Client: The target is prophage pi2 protein 40, from Clostridia.

Target sequence: MERILTIDGRQVKFKSTGAFLLKYKVQFNRDAIKDIFRLAAAIDKENNTLTDIDAFDLELFYNLVWVLAKTADPQLPPPVEWLDSFSEFPLMDIIPEISDMIFSCLTSTAPFKKK

Starting nanobody, numbered sequentially along the chain: EVKLVESGGGLVQPGGSLRLSCAASGFIFGILLMGWYRQTPGKQRDLVADITFDGIINYGDSVKGRFTISRDNTKNTVYLQMNSLKPEDTAVYYCAALTLHGGFRWYWGQGTQVTVSS

Predicted complex (target, then binder):
């Protein structure tokens, strides 16, 4: 899956492939699925709101975003350098798009889909 | 959006068994977690059991060893086998699902009543 978002007036290309989980592990030495569930823990189950944005671990989310951007552009800088190039990073607009891209990756590689 | 429909509730004697089903429809690909919560009047919903898309299962302490959760991904259905039922298991049982579609979103069924009474 490929997608282009406009962030801070710039067109940013994102790509998800079957290698997403491995690329995340290689780059950050973390389990992407565990980190996704940690991000989900900040969501109120009854009303689907972020009741405390500080509980939403932005580092984990930025790591997921960066892997998708790096997959689309192998020349992309390291995460902090890349994020520092934006004066605005509109989290509420980006979260749904990135979650959909991760969703598509998991549906193609999830053990429950093909057993 | 995901729609969840529970079935299998009812009235049963102590020591009896019931099997709940929850079928998911709509945007169902990539549901990360499905599970069951239960609620009695005036109390919050308590986790009964959940199962992740990759098969990790978690049970509430009061049901461990008596209840078994399973998932059929070809039907996008989760099941709860409830054995050795006790009066304290009486509650409305809700199916829940976590998806990444359109952000991190939780969906709930309408609930099914389970009553354990002599």
């Amino acid at each position: 899956m490929e997608r282009i978002l406009t962030i801070d007036g710039r067109q940013v290309k994102f790509k998800s492939t079957g290698a997403f989980l491995l690329k995340y592990k290689v780059q950050f030495n973390r389990d992407a699925i565990k980190d996704i569930f940690r991000l989900a823990a900040a969501i109120d189950k009854e009303n689907n709101t972020l009741t405390d944005i500080d509980a939403f671990d932005l580092e984990l989310f930025y790591n997921l975003v960066w892997v998708l951007a790096k997959t689309a552009d192998p020349q992309l800088p390291p995460p902090v350098e890349w994020l520092d190039s934006f004066s605005e990073f509109p989290l509420m607009d980006i979260i749904p798009e990135i979650s959909d891209m991760i969703f598509s990756c998991l549906t193609s590689t999830a053990p429950f889909k093909k057993k | 959006e995901v729609k969840l429909v529970e079935s299998g509730g009812g009235l049963v004697q102590p020591g009896g068994s019931l099997r709940l089903s929850c079928a998911a429809s709509g945007f169902i690909f990539g549901i990360l977690l499905m599970g069951w919560y239960r609620q009695t009047p005036g109390k919050q919903r308590d986790l009964v059991a959940d199962i992740t898309f990759d098969g990790i299962i978690n049970y509430g302490d009061s049901v461990k060893g008596r209840f078994t959760i399973s998932r059929d991904n070809t039907k996008n259905t989760v099941y709860l086998q409830m054995n050795s039922l006790k009066p304290e298991d009486t509650a409305v049982y809700y199916c829940a699902a976590l998806t990444l579609h359109g952000g991190f979103r939780w969906y709930w069924g309408q609930g099914t009543q389970v009553t354990v009474s002599s």

Consultant: Every structure and binding effect described here comes from a prediction model, with no laboratory measurement behind it.

Client: Does the nanobody's F53H variant bind less well than the starting design?

Consultant: Yes, far less well, by prediction. F53 in CDR2 rests against target I33, L106, A110 and F112, and with histidine no reliable binding arrangement emerges. The smaller, more polar ring probably suits this greasy patch poorly. The start remains the parent sequence, which changes only when a swap improves on it.

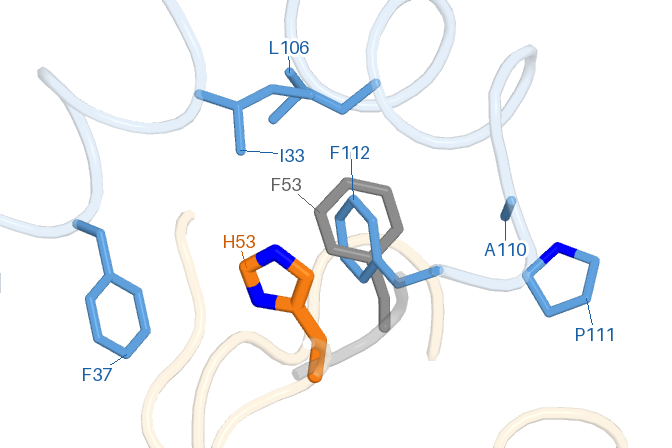
F53H, with the old side chain gray, the new one orange, and target residues including I33, L106 and F112 blue. In every panel, a dashed line is a polar contact in that particular model; the description keeps to bonds found in a majority of the models.

Client: Could you check whether L32T gives the target a stronger partner?

Consultant: No, a much weaker one is predicted. L32 in CDR1 leans on target F37, while the variant cannot be placed with confidence. Threonine may be too short and polar to cover that ring.

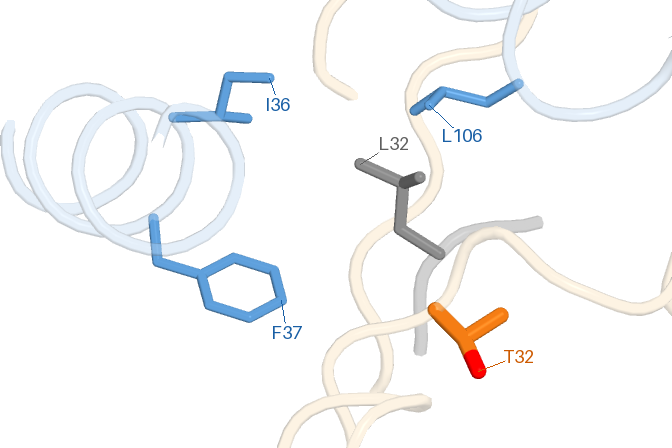
L32T beside target I36, F37 and L106.

Client: Does F53I reduce binding?

Consultant: Yes, predicted binding falls sharply, and the pose becomes uncertain. Isoleucine is still hydrophobic, so spanning target I33, L106, A110 and F112 seems to require phenylalanine's size or flat shape too.

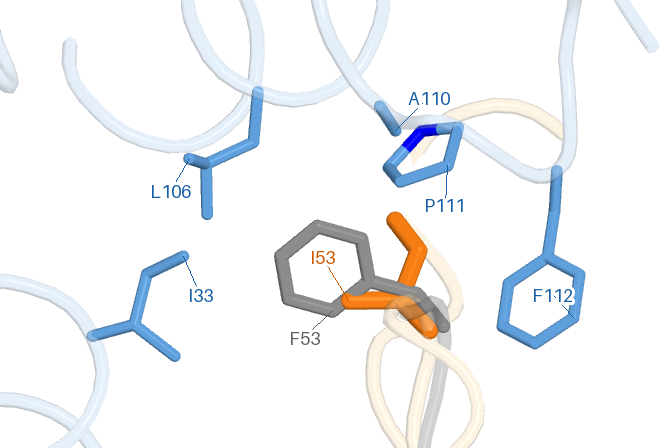
F53I laid onto the parent's pose, near target I33, L106 and F112.

Client: Does the W106Y variant bind less well than the parent sequence?

Consultant: Yes, less well in the model. Both CDR3 residues contact target I43 and K45 and make a backbone hydrogen bond to target N48. The contacts don't explain the drop, though tryptophan's larger ring may bury more surface.

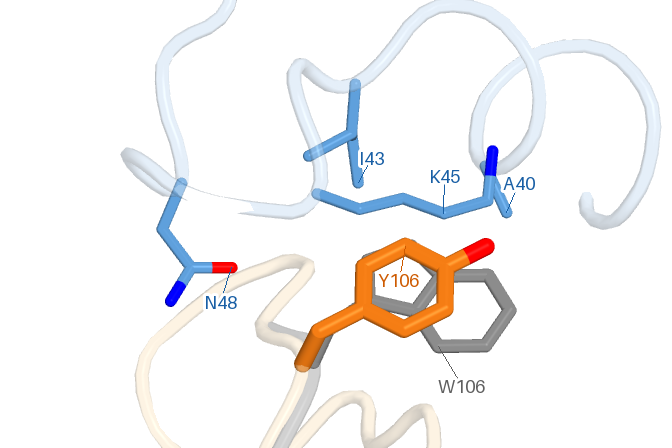
W106Y with target A40, I43, K45 and N48.

Client: Does H101K make a stronger partner?

Consultant: No, a weaker one is expected. H101 in CDR3 hydrogen-bonds to target D100, and the lysine variant has no dependable pose. An opposite charge apparently cannot replace histidine's particular geometry.

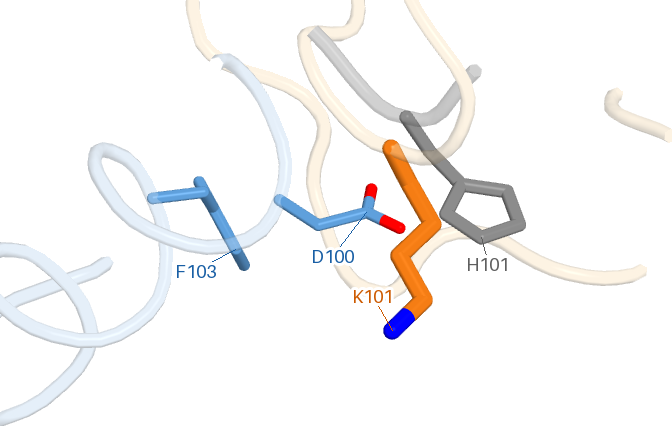
H101K near target D100 and F103.

Client: Does F29S reduce binding?

Consultant: Yes, it reduces modelled binding. F29 in CDR1 lies against target F103 and K113, whereas serine meets K114. Binder F27, F53 and N76 pick up contacts, but the links from F53 to target A110, H101 to target D100 and R105 to target N48 disappear. The gains seem not to cover the losses.

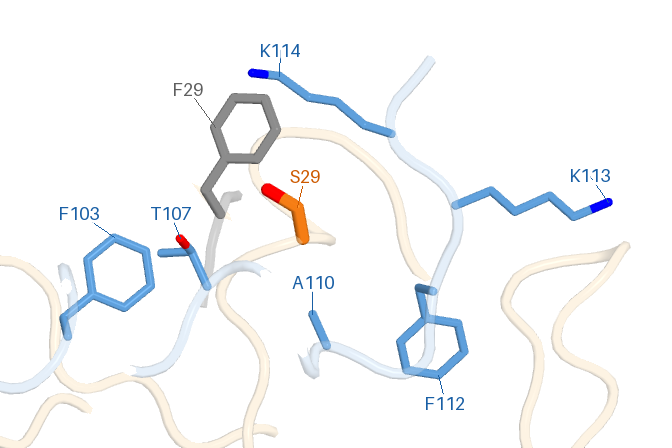
F29S among target F103, K113 and K114.

Client: Does the L100D variant bind less well?

Consultant: Yes, it is predicted to bind far less well. L100 in CDR3 nestles among target I36, S99, I102 and F103, with a backbone hydrogen bond to S99. Aspartate leaves no trustworthy pose, probably because burying a charge in that largely nonpolar site is costly.

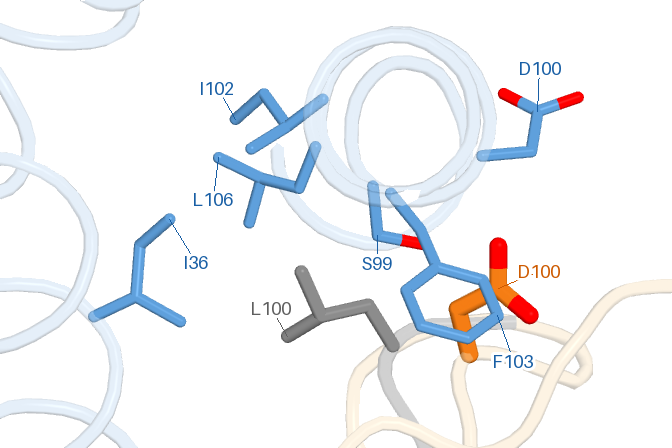
L100D amid target I36, S99, I102 and F103.

Client: Could you check whether W106D gives a stronger partner than the parent sequence?

Consultant: No, a far weaker one, as computed. Tryptophan covers target I43 and K45, while the variant's placement is unresolved. Aspartate might attract the lysine, but broad nonpolar coverage appears to matter more.

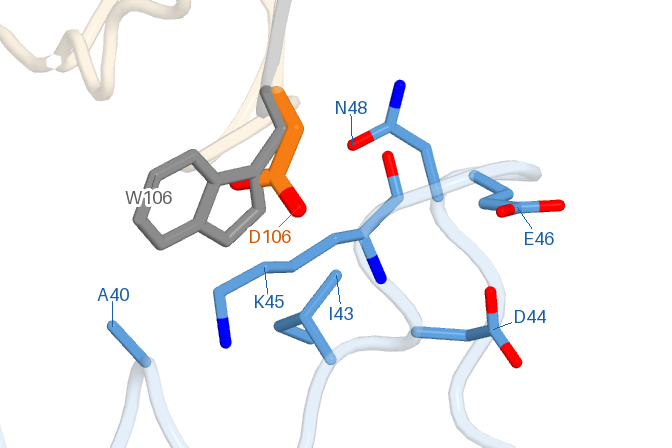
W106D laid onto the parent's pose, beside target I43, K45 and N48.

Client: Does F29W reduce binding?

Consultant: No, predicted binding roughly holds, so the parent sequence stays. Tryptophan keeps target F103 and trades K113 for S99 and D100. Meanwhile, binder L100 loses its packing against target S99, and binder H101 and G102 lose their hydrogen bonds to target D100. These changes may cancel out.

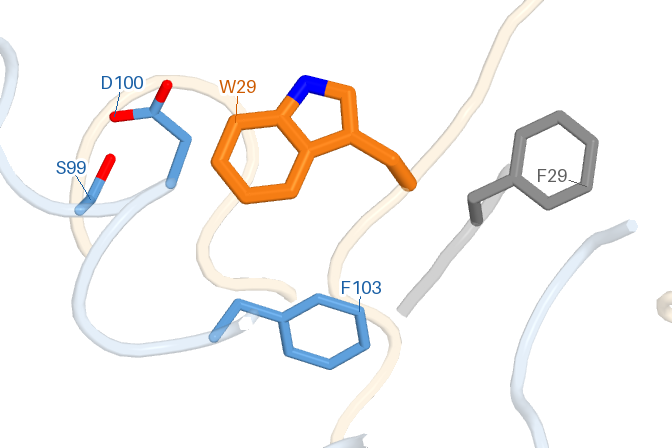
F29W with the old binder laid onto the new pose, near target S99, D100 and F103.

Client: Does the F104R variant bind less well than the parent sequence?

Consultant: Yes, far less well in the model. F104 in CDR3 fits against target I36, L39, A40, I43 and I95, and the arginine variant finds no convincing placement. All those target side chains are nonpolar, so they probably offer nothing to compensate for stripping water from a charged group.

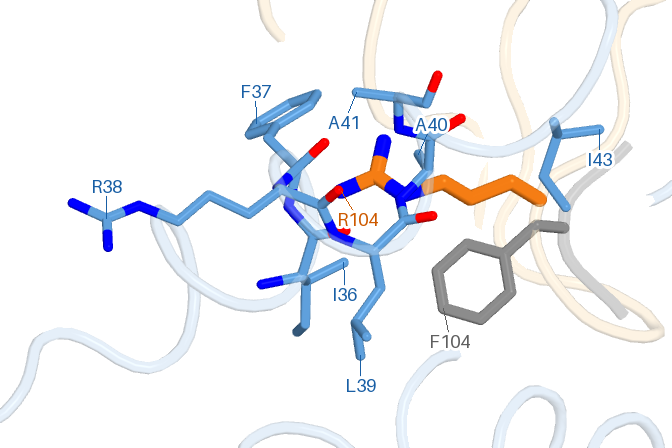
F104R laid onto the parent's pose, near target I36, L39, A40 and I43.

Client: Could you check whether G102K gives the target a stronger partner?

Consultant: Yes, a stronger partner is predicted, and it becomes the parent sequence. G102 in CDR3 makes a backbone hydrogen bond to target D100, whereas lysine only grazes target P96, S99 and D100. Binder L100 also loses its backbone bond to target S99. The contacts don't explain the gain, though attraction to the acidic D100 could contribute.

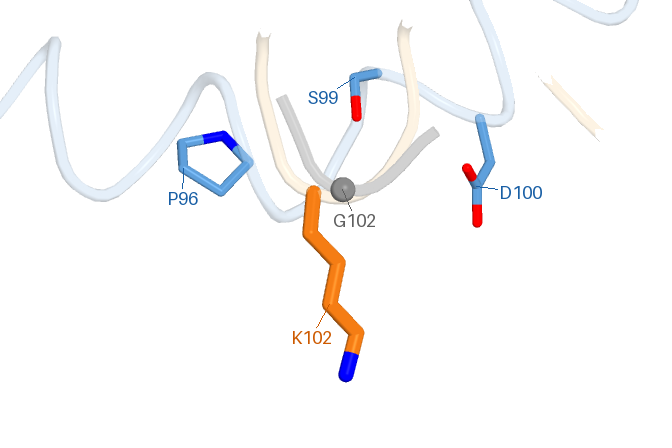
G102K beside target P96, S99 and D100.

Client: Does I31F reduce binding?

Consultant: Yes, it reduces computed binding. Both side chains at this CDR1 position merely brush target F103. Binder L100 regains its backbone bond to target S99, but binder F53 and L98 come away from target F37, and H101 loses its hydrogen bond to target D100. The bulkier ring may shift the loops without adding useful contact of its own.

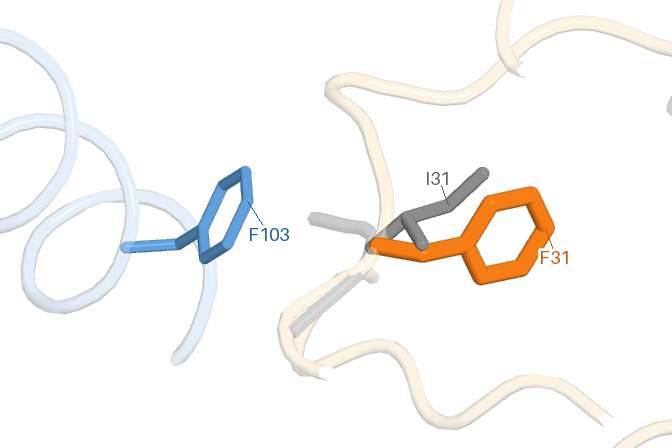
I31F next to target F103.

Client: Does the F29D variant bind less well than the parent sequence?

Consultant: No, it is predicted to bind better, so F29D joins G102K in the parent sequence. Before the swap, F29 lies against target D100, F103 and S104; aspartate contacts target K114 instead. Binder H101 also exchanges its packing and earlier hydrogen bond with target D100 for a bond between their backbones. Serine reaches K114 too, yet fares worse in the starting design, which suggests that negative charge near the target's lysine-rich tail helps more than small size does.

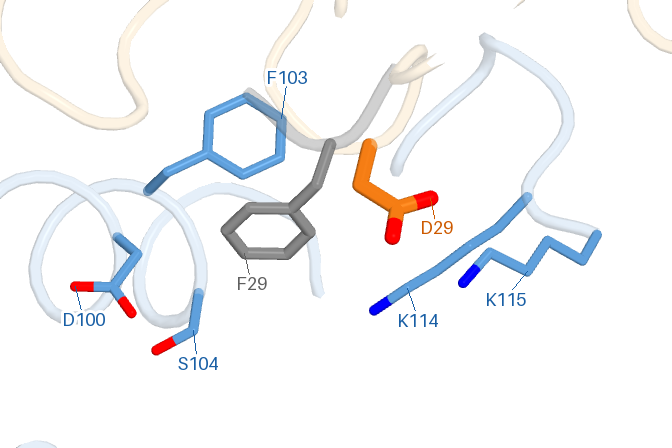
F29D with target D100, F103, S104, K114 and K115.

Client: Could you check whether T52R makes a stronger partner?

Consultant: Yes, a stronger one in the model, and it is carried forward with the other two swaps. Threonine and arginine at this CDR2 position both rest on target F37, so the contacts leave the gain unexplained. Arginine's long chain and flat, charged tip can lie well against an aromatic ring, but that is only a possibility here.

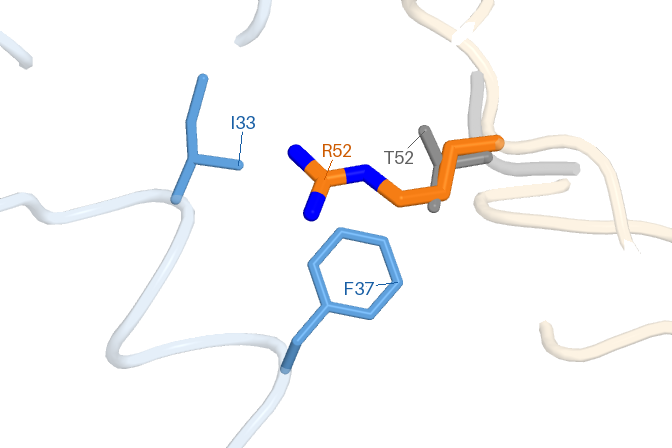
T52R near target I33 and F37.

Client: Does D29S reduce binding?

Consultant: Yes, predicted binding drops steeply. In the current parent sequence D29 just skims target F103, and serine makes similarly faint contact with target F103 and T107. Binder F27 gains packing and L100 and K102 gain backbone hydrogen bonds, but L32 parts from target F103, F53 from target F37 and F104 from target F61. Aspartate's charge may help position the binder from a distance, with the hydrophobic contacts suffering when it goes.

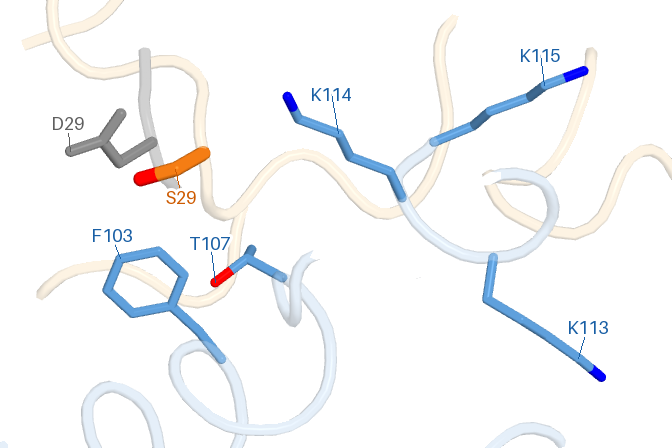
D29S among target F103, T107, K113, K114 and K115.

Client: Does the G103N variant bind less well than the parent sequence?

Consultant: Yes, it is expected to bind far less well. G103 in CDR3 makes a backbone hydrogen bond to target S99, while asparagine scarcely reaches target P96. Binder L100 loses contact with target I102, and both F104 and W106 lose target I43. Having no side chain, glycine probably lets the loop sit close and bend so that its neighbours settle into place.

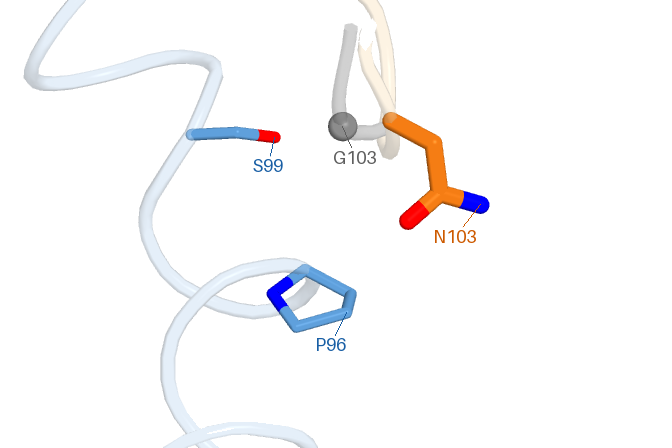
G103N beside target P96 and S99.

Client: Could you check whether F53L gives the target a stronger partner?

Consultant: No, a weaker one, by prediction. F53 now contacts target I33, F37 and L106. Leucine keeps the last two and adds target F103 and F112, but loses I33. Touching more residues need not mean a closer fit, and together with histidine and isoleucine this points to a preference for a large, flat, nonpolar ring.

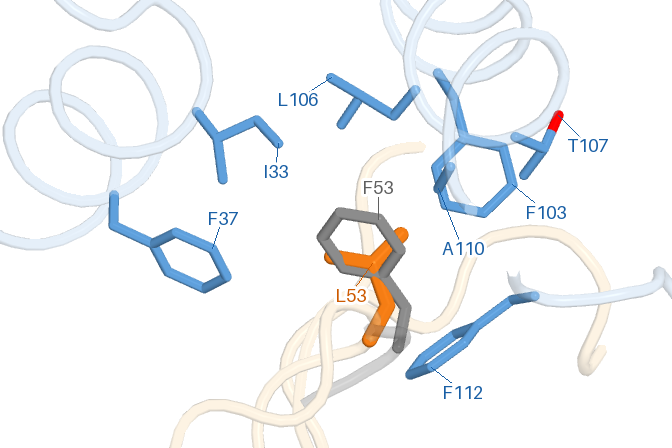
F53L amid target I33, F37, F103, L106 and F112.

Client: Which design comes out best overall?

Consultant: The one carrying F29D, T52R and G102K. It is predicted to bind far better than the start, and its interface is modelled with confidence.

Final nanobody: EVKLVESGGGLVQPGGSLRLSCAASGFIDGILLMGWYRQTPGKQRDLVADIRFDGIINYGDSVKGRFTISRDNTKNTVYLQMNSLKPEDTAVYYCAALTLHKGFRWYWGQGTQVTVSS

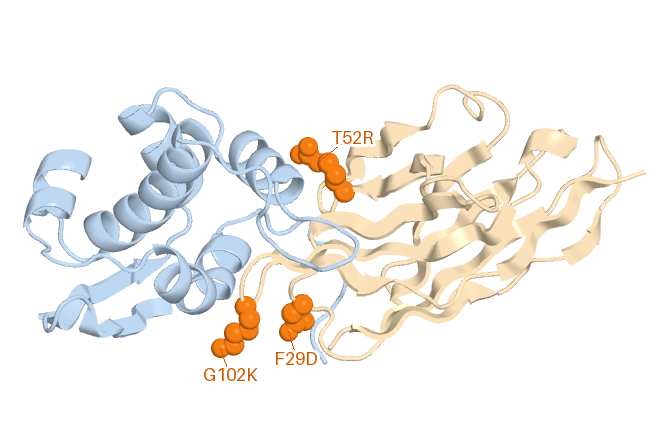
The whole final complex, with the target pale blue, the binder pale orange, and the side chains from F29D, T52R and G102K as orange spheres.

Client: What does this target want from a binder?

Consultant: The predictions favor hydrophobic coverage of its helices and adjoining loops, much of it from CDR3. That means leucine at binder position 100 against target S99 and I102, phenylalanine at 104 against target I36, L39, A40 and I43, and tryptophan at 106 over target I43 and K45. Glycine at 103 appears to let that loop seat properly, and histidine at 101 does better than lysine. From the other loops, binder L32 and F53 close around target F37, with F53 also reaching target I33 and L106.

Charge is favored at particular sites around that core: aspartate at binder position 29, arginine at 52 and lysine at 102, although direct contacts explain little of their benefit. The predictions argue against the charged replacements tried at 100, 104 and 106, against smaller or more polar side chains at 32, 53 and 106, against serine at 29, and against added bulk at 31 or 103.